# Mutational analysis of a minibinder against a Bifidobacterium tail assembly chaperone

The starting design is a helical minibinder of 69 residues that rests its first and third helices against a tail assembly chaperone from Bifidobacterium.

Target sequence: MAEPDYKPVEIQLDDTPDLPDVHLDVLGMKLDLPNLNSAELPLEVVQAVLLIKSKTVLDDTTAFQATSVFLAYFEHERPNFWAKLKTTDRPIAWINATVKAWAEQSGIDPKSVS

Starting design: SKKPSLKEVLAAAKELNEIIERNSDYLYSLSDEELDEFYEEFAKRFPDHDSLLLILKEYFEEIRRRRRQ

Co-folded model of the target and the binder:
Amino acid sequence: MAEPDYKPVEIQLDDTPDLPDVHLDVLGMKLDLPNLNSAELPLEVVQAVLLIKSKTVLDDTTAFQATSVFLAYFEHERPNFWAKLKTTDRPIAWINATVKAWAEQSGIDPKSVS
Amino acid sequence: SKKPSLKEVLAAAKELNEIIERNSDYLYSLSDEELDEFYEEFAKRFPDHDSLLLILKEYFEEIRRRRRQ
């Protein structure tokens, strides 16, 4: 009796398409961000966007957990924006609006288009 | 400079998220004074993490707001 052969499929990567950067105006500041579909972003940031996008009703604990990732990212990668964000009376609302616009301009919300 | 890497900052955010997830019922049970004590202990342990301190403060203010409803 012949043993089953292991015949793996070799994986090679295709070229990544060029994805346009996202340009936002938030709190009177220009905010230039990588496209969320690009390979430039940490996995944790992409996962947090997908978590927020997957929720139709945002419970408070989930909202704060996802938002903590974004605040940490912006504090590190966009410190001038972070400094401005801290001066507002609603920093959580502003960051969530920013992330939503970032996702929309990256093309991550196909259902809202149709 | 002694600035943490992006990877280290994101790992700290995930650690805060795990603390909140593991302890959400407990945190909701704390008095206003106990929430303040928790915040101050966290701030002592993580003094260079303004973003995490902000989110923790906002989470505790939401807990307090729900108590007043």

All structures and outcomes described here come from computational prediction and assessment of the interface, not from measurement.

On binder helix 1, Leu6, Val9, Leu10 and Ala13 cover a target patch that includes Pro42, Val69, Ala72 and Tyr73. On helix 3, binder Ser51, Leu54 and Ile55 meet a largely hydrophobic surface around target Phe64, Leu71, Trp82, Pro91 and Ile92. Each trial mutates the parent, meaning the best binder so far, and is judged against it.

## Trial 1: D50Y+S51H

D50Y+S51H ranks far worse and cannot be placed reliably on the target. In the parent, binder Asp50 forms a salt bridge with target Lys86, while binder Ser51 hydrogen-bonds to target Glu75 beside Leu71 and Trp82. The aromatic replacements remove a charge and probably crowd this site.

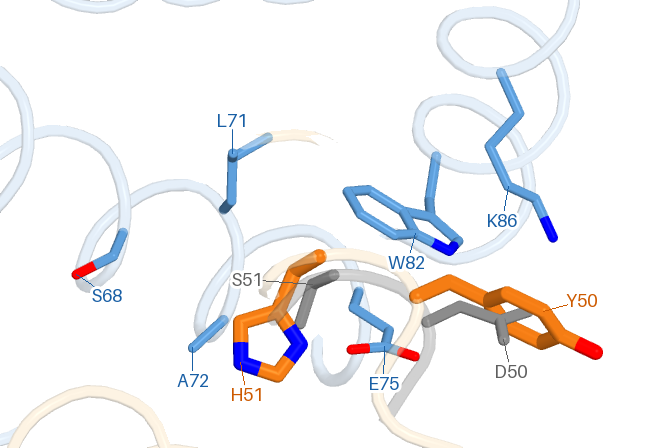
D50Y+S51H near target Glu75, Trp82 and Lys86, with old side chains gray, new ones orange and target residues blue. In every panel, a dashed line is a polar contact in that particular model; the discussion ignores those that don't recur across predictions.

## Trial 2: L10I+R66A

L10I+R66A is predicted to be very damaging, leaving no dependable binding geometry. The parent's Leu10 lies against target Pro42, Glu44 and Tyr73, where β-branched isoleucine may fit poorly. Alanine also cannot keep the salt bridge from binder Arg66 to target Asp60, so either mutation could be responsible.

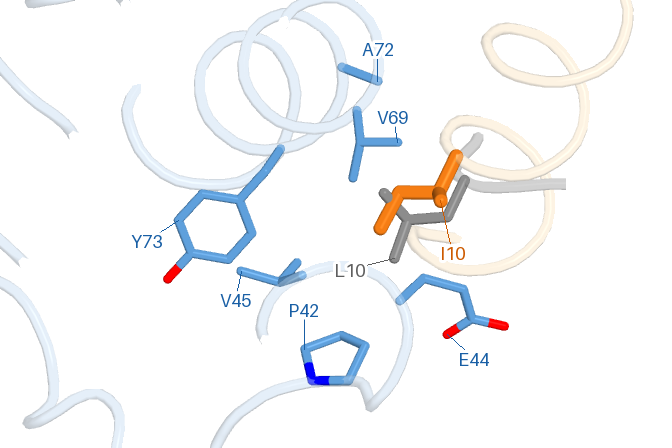
L10I beside target Pro42, Glu44 and Tyr73.

## Trial 3: S51R+Y59F

Predicted affinity falls steeply with S51R+Y59F, and the binder's placement becomes uncertain. Phenylalanine retains the ring that binder Tyr59 sets against target Phe64. The likelier cause is therefore arginine, which, like histidine earlier, may be too large for the space by target Leu71 and Trp82.

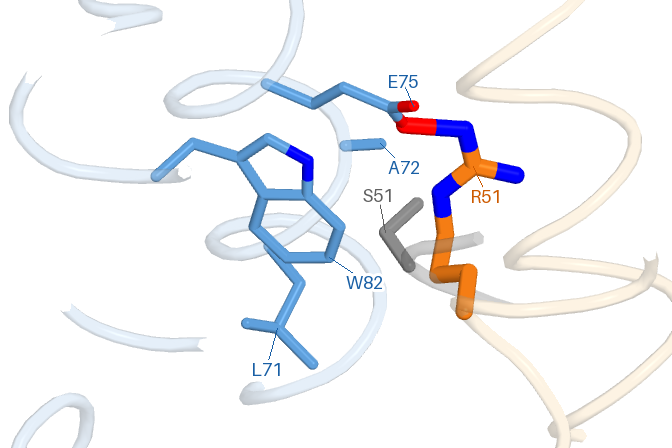
S51R among target Leu71, Glu75 and Trp82.

## Trial 4: A13S+L54Q

By the model, A13S+L54Q is much less likely to bind, and no convincing complex emerges. In the parent, Ala13 touches target Val69, and binder Leu54 covers target Trp82 and Pro91. Both mutations bring polar groups to nonpolar contacts, where shedding water probably goes uncompensated.

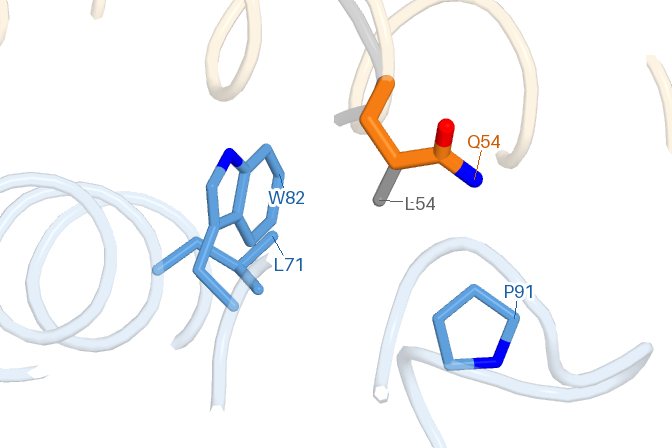
L54Q near target Leu71, Trp82 and Pro91.

## Trial 5: L10A+I20V

L10A+I20V ranks better and becomes the parent. Binder Ala10 only grazes target Glu44 and Val69, and binder Val20 gives up isoleucine's marginal contact with target Thr61 and Gln65. The binder shifts: its Leu6 gains target Glu44 and Ala72 while losing Glu77 and a backbone hydrogen bond to His76, and its Asn17 now meets target Thr61. Smaller side chains may let helix 1 settle more favorably.

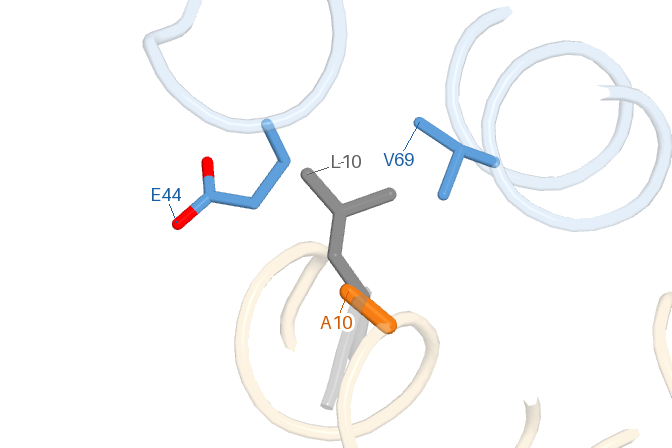
L10A by target Glu44 and Val69, with the old binder superimposed on the new pose.

## Trial 6: N17K+S51G

N17K+S51G is predicted to boost binding and is carried forward. Binder Lys17 lies along target Thr61 and Gln65 without asparagine's hydrogen bonds, and its charge may suit the nearby target Asp59 and Asp60. Binder Gly51 merely brushes target Leu71 and Trp82, whereas serine rested on Leu71 and Ala72. The gain may be indirect, since binder Ala13, Leu52 and Arg66 pick up target Gln65, Phe64 and Asp60, respectively.

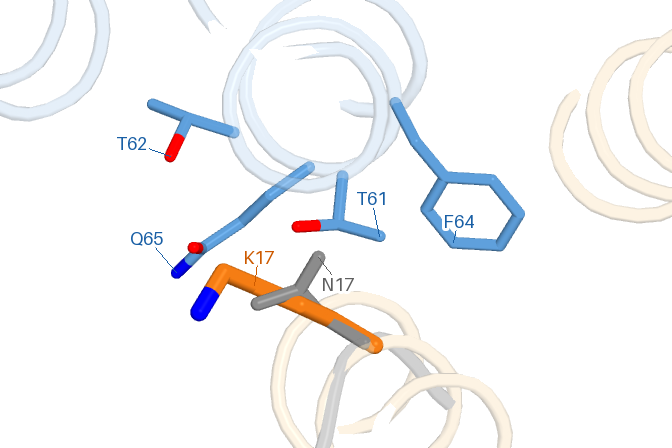
N17K alongside target Thr61, Phe64 and Gln65.

## Trial 7: V9M+A13S

V9M+A13S is predicted to diminish binding sharply. Binder Met9 keeps valine's contact with target Ala72 but loses Ser68, which now hydrogen-bonds to binder Ser13. Position 13 no longer rests on target Gln65, and target Phe64 exchanges binder Leu52 for Val20. The new hydrogen bond apparently cannot offset the altered packing.

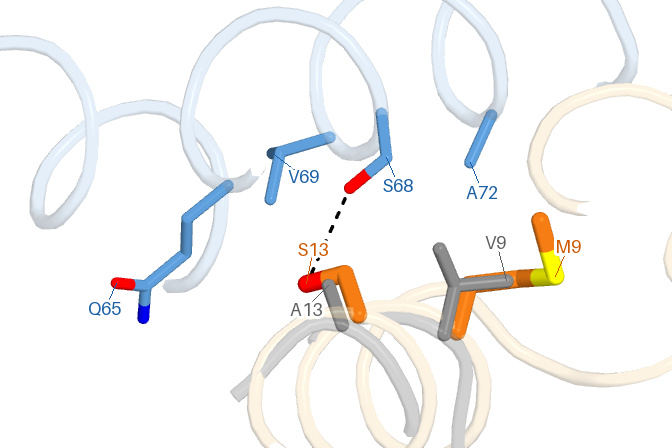
V9M+A13S facing target Gln65, Ser68 and Ala72.

## Trial 8: D50E+L54V

D50E+L54V ranks worse. Binder Glu50 reaches target Lys86 in a salt bridge but, like aspartate, stays near the negative target Glu75. Binder Val54 sits against target Pro91 and Ile92, which leucine only skimmed. These apparent gains leave the decline unexplained.

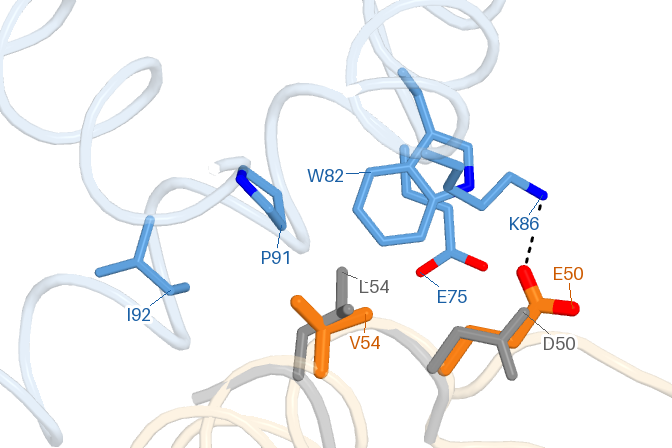
D50E+L54V with target Glu75, Lys86, Pro91 and Ile92.

## Trial 9: K3P+G51A

K3P+G51A is predicted to be tolerated, with no clear gain, so the parent stays. Binder Pro3 still lies against target Glu75 and His76 but loses lysine's hydrogen bond to the Glu75 backbone. Binder Ala51 adds packing with target Leu71 and Ala72, while target Phe64 again trades binder Leu52 for Val20. Gains and losses may cancel.

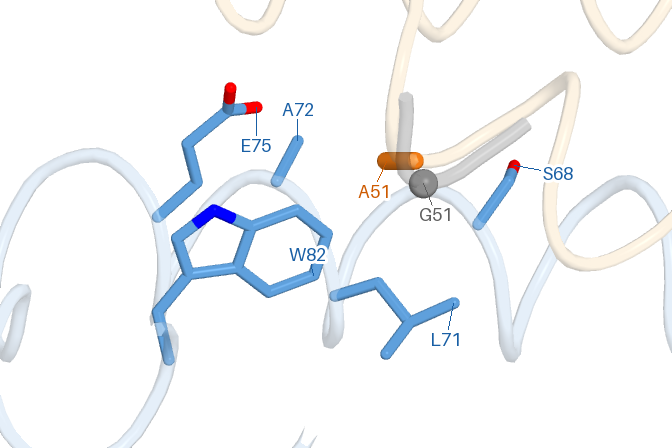
G51A next to target Leu71, Ala72 and Trp82.

## Trial 10: K17N+D50P

With K17N+D50P, predicted affinity falls greatly. Binder Asn17 contacts target Thr61 and Phe64, and neither it nor binder Ala13 retains target Gln65. Binder Pro50 stays on target Trp82 and removes a repulsion with Glu75. Losing lysine's charge or constraining the backbone with proline may outweigh that relief.

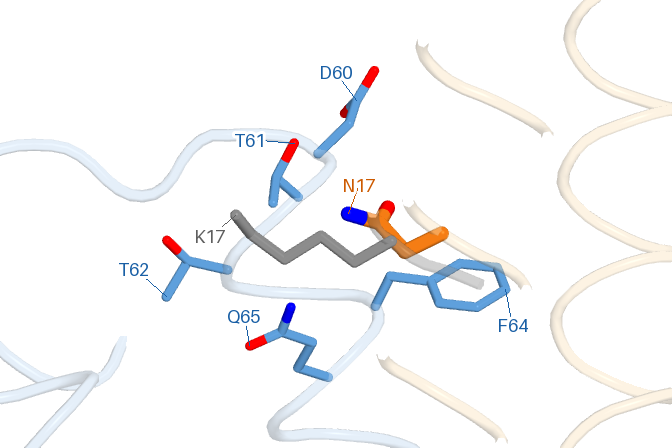
K17N near target Thr61, Phe64 and Gln65.

## Trial 11: K3L+V20I

K3L+V20I ranks about level with the parent and is not adopted. Binder Leu3 keeps contact with target Glu75 and His76 without lysine's hydrogen bond, and binder Ile20 reaches target Phe64. Together with trial 9, this suggests that loop position 3 accepts varied side chains.

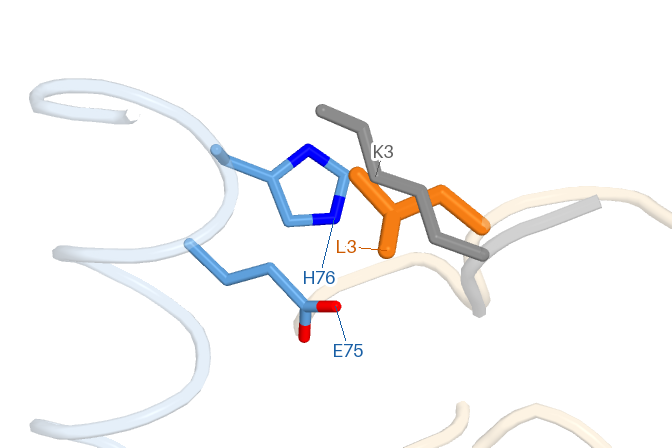
K3L against target Glu75 and His76.

## Trial 12: L6A+K7Y

The model finds L6A+K7Y far less likely to bind and gives it no reliable pose. The parent's Leu6 spans target Pro42, Glu44, Ala72 and Tyr73, whereas its Lys7 scarcely reaches target Glu44. Truncating leucine probably removes a hydrophobic anchor, although the bulky tyrosine may contribute.

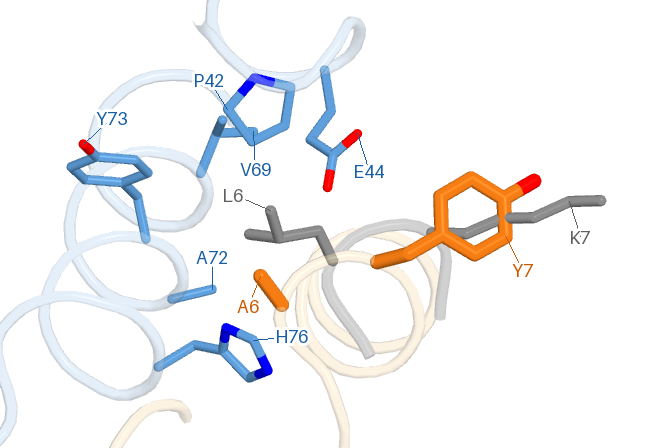
L6A+K7Y around target Pro42, Glu44, Ala72 and Tyr73.

## Trial 13: A13D+L54D

A13D+L54D is predicted to be severely damaging, with no trustworthy arrangement of the complex. The parent's Ala13 fits against target Gln65, and its Leu54 borders target Trp82, Pro91 and Ile92. Burying a carboxylate at either site is probably costly, consistent with the polar replacements in trial 4.

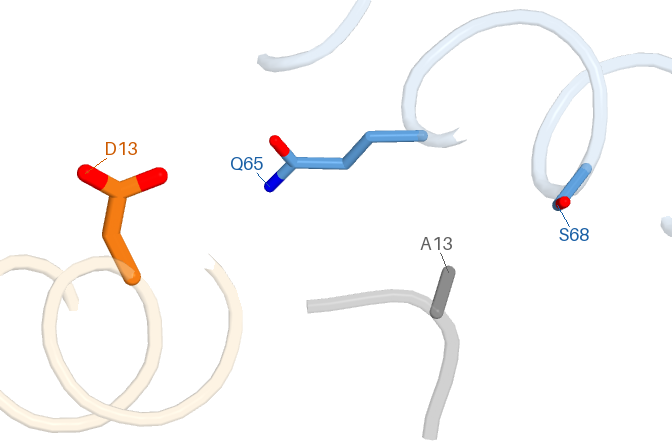
A13D near target Gln65 and Ser68, with the variant superimposed on the parent's pose.

## Trial 14: E21F+L52A

E21F+L52A ranks much worse. Binder Phe21 avoids glutamate's repulsion with target Asp59 but cannot keep its hydrogen bond to target Thr61. Binder Ala52 loses leucine's contact with target Phe64, and the salt bridge from binder Arg66 to target Asp60 disappears. These losses seem to outweigh new packing between binder Leu54 and target Trp82.

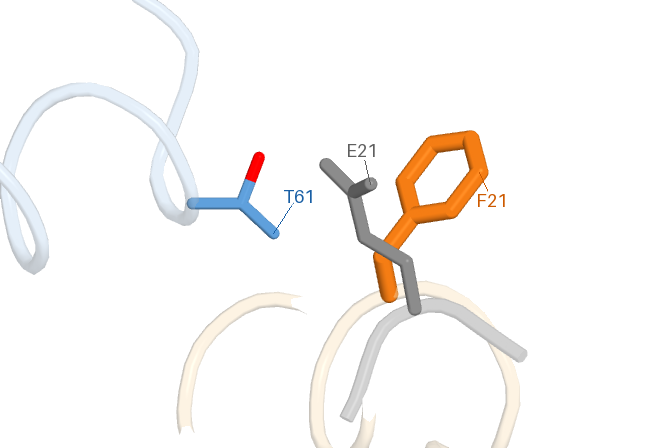
E21F beside target Thr61.

## Trial 15: G51A+I55N

Predicted affinity rises with G51A+I55N, which becomes the parent. Binder Asn55 preserves isoleucine's packing with target Phe64, Thr67, Leu71 and Ile92, and adds hydrogen bonds to target Ser68 and the Phe64 backbone. Binder Ala51 fills the space by target Leu71, Ala72 and Trp82, and binder Leu54 also settles on Trp82. Because G51A brought no net gain alongside K3P, asparagine is the likelier contributor, though neither mutation is tested alone.

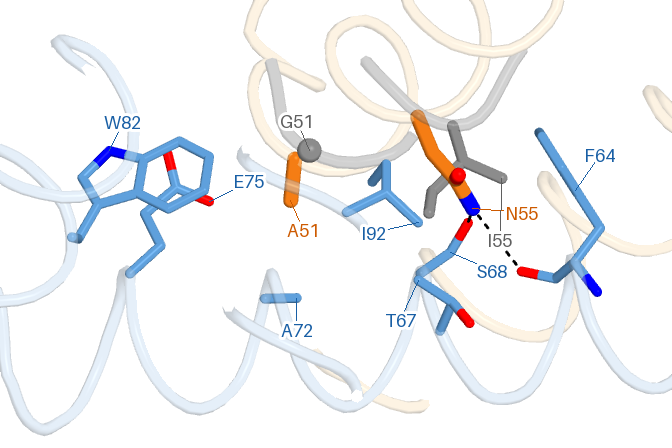
G51A+I55N among target Phe64, Ser68, Ala72 and Trp82.

## Trial 16: K17N+D50P

On the new parent, K17N+D50P ranks worse. Binder Asn17 gains a hydrogen bond to target Thr61 and contact with Phe64, and binder Pro50 meets target Glu75 without charge repulsion. However, binder Lys3 loses its packing with target Glu75, as does binder Asn55 with target Ile92, suggesting a looser fit elsewhere.

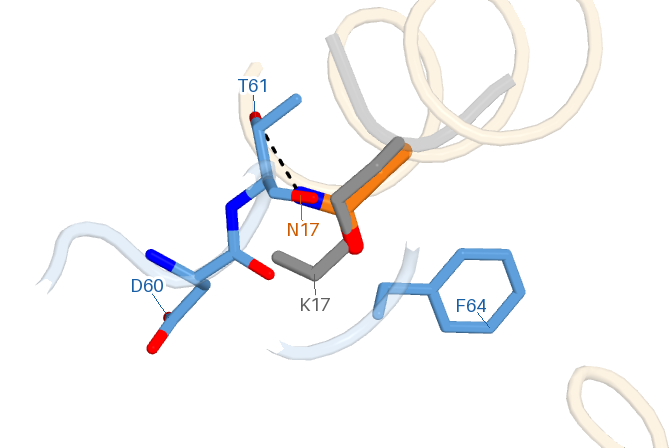
K17N by target Asp60, Thr61 and Phe64.

## The resulting design and the target's preferences

The best design comes from trial 15 and carries L10A+N17K+I20V+S51A+I55N. It ranks far better than the starting design, and its interface is predicted with confidence.

Final sequence: SKKPSLKEVAAAAKELKEIVERNSDYLYSLSDEELDEFYEEFAKRFPDHDALLLNLKEYFEEIRRRRRQ

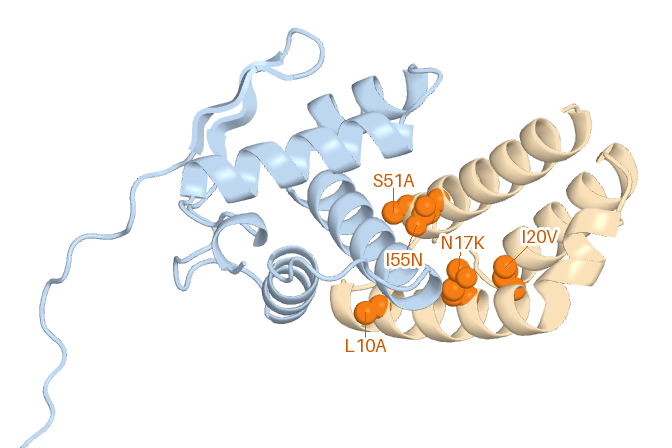
The final complex, with the target pale blue, the binder pale orange and side chains that differ from the start as orange spheres.

Since every trial pairs mutations, preferences at single positions are inferences. On binder helix 1, the predictions favor Leu6 as a hydrophobic anchor at target Pro42, Ala72 and Tyr73, followed by compact nonpolar residues at binder positions 9, 10 and 13. Near target Thr61, they favor the binder's long, positive Lys17 and hydrogen-bonding Glu21. Binder positions 3 and 20 appear more permissive.

On helix 3, the predictions favor a small residue at binder position 51 beside target Leu71, with binder Leu52 on target Phe64 and binder Leu54 on target Trp82 and Pro91. Asparagine suits binder position 55, probably because its amide finds hydrogen-bond partners within an otherwise largely hydrophobic site. Binder Asp50 remains preferred despite its proximity to target Glu75, as every variant replacing it ranks worse.

The predictions argue against truncating binder Leu6 or Leu52, placing bulky residues at position 51, and introducing polar or charged groups at positions 13 and 54.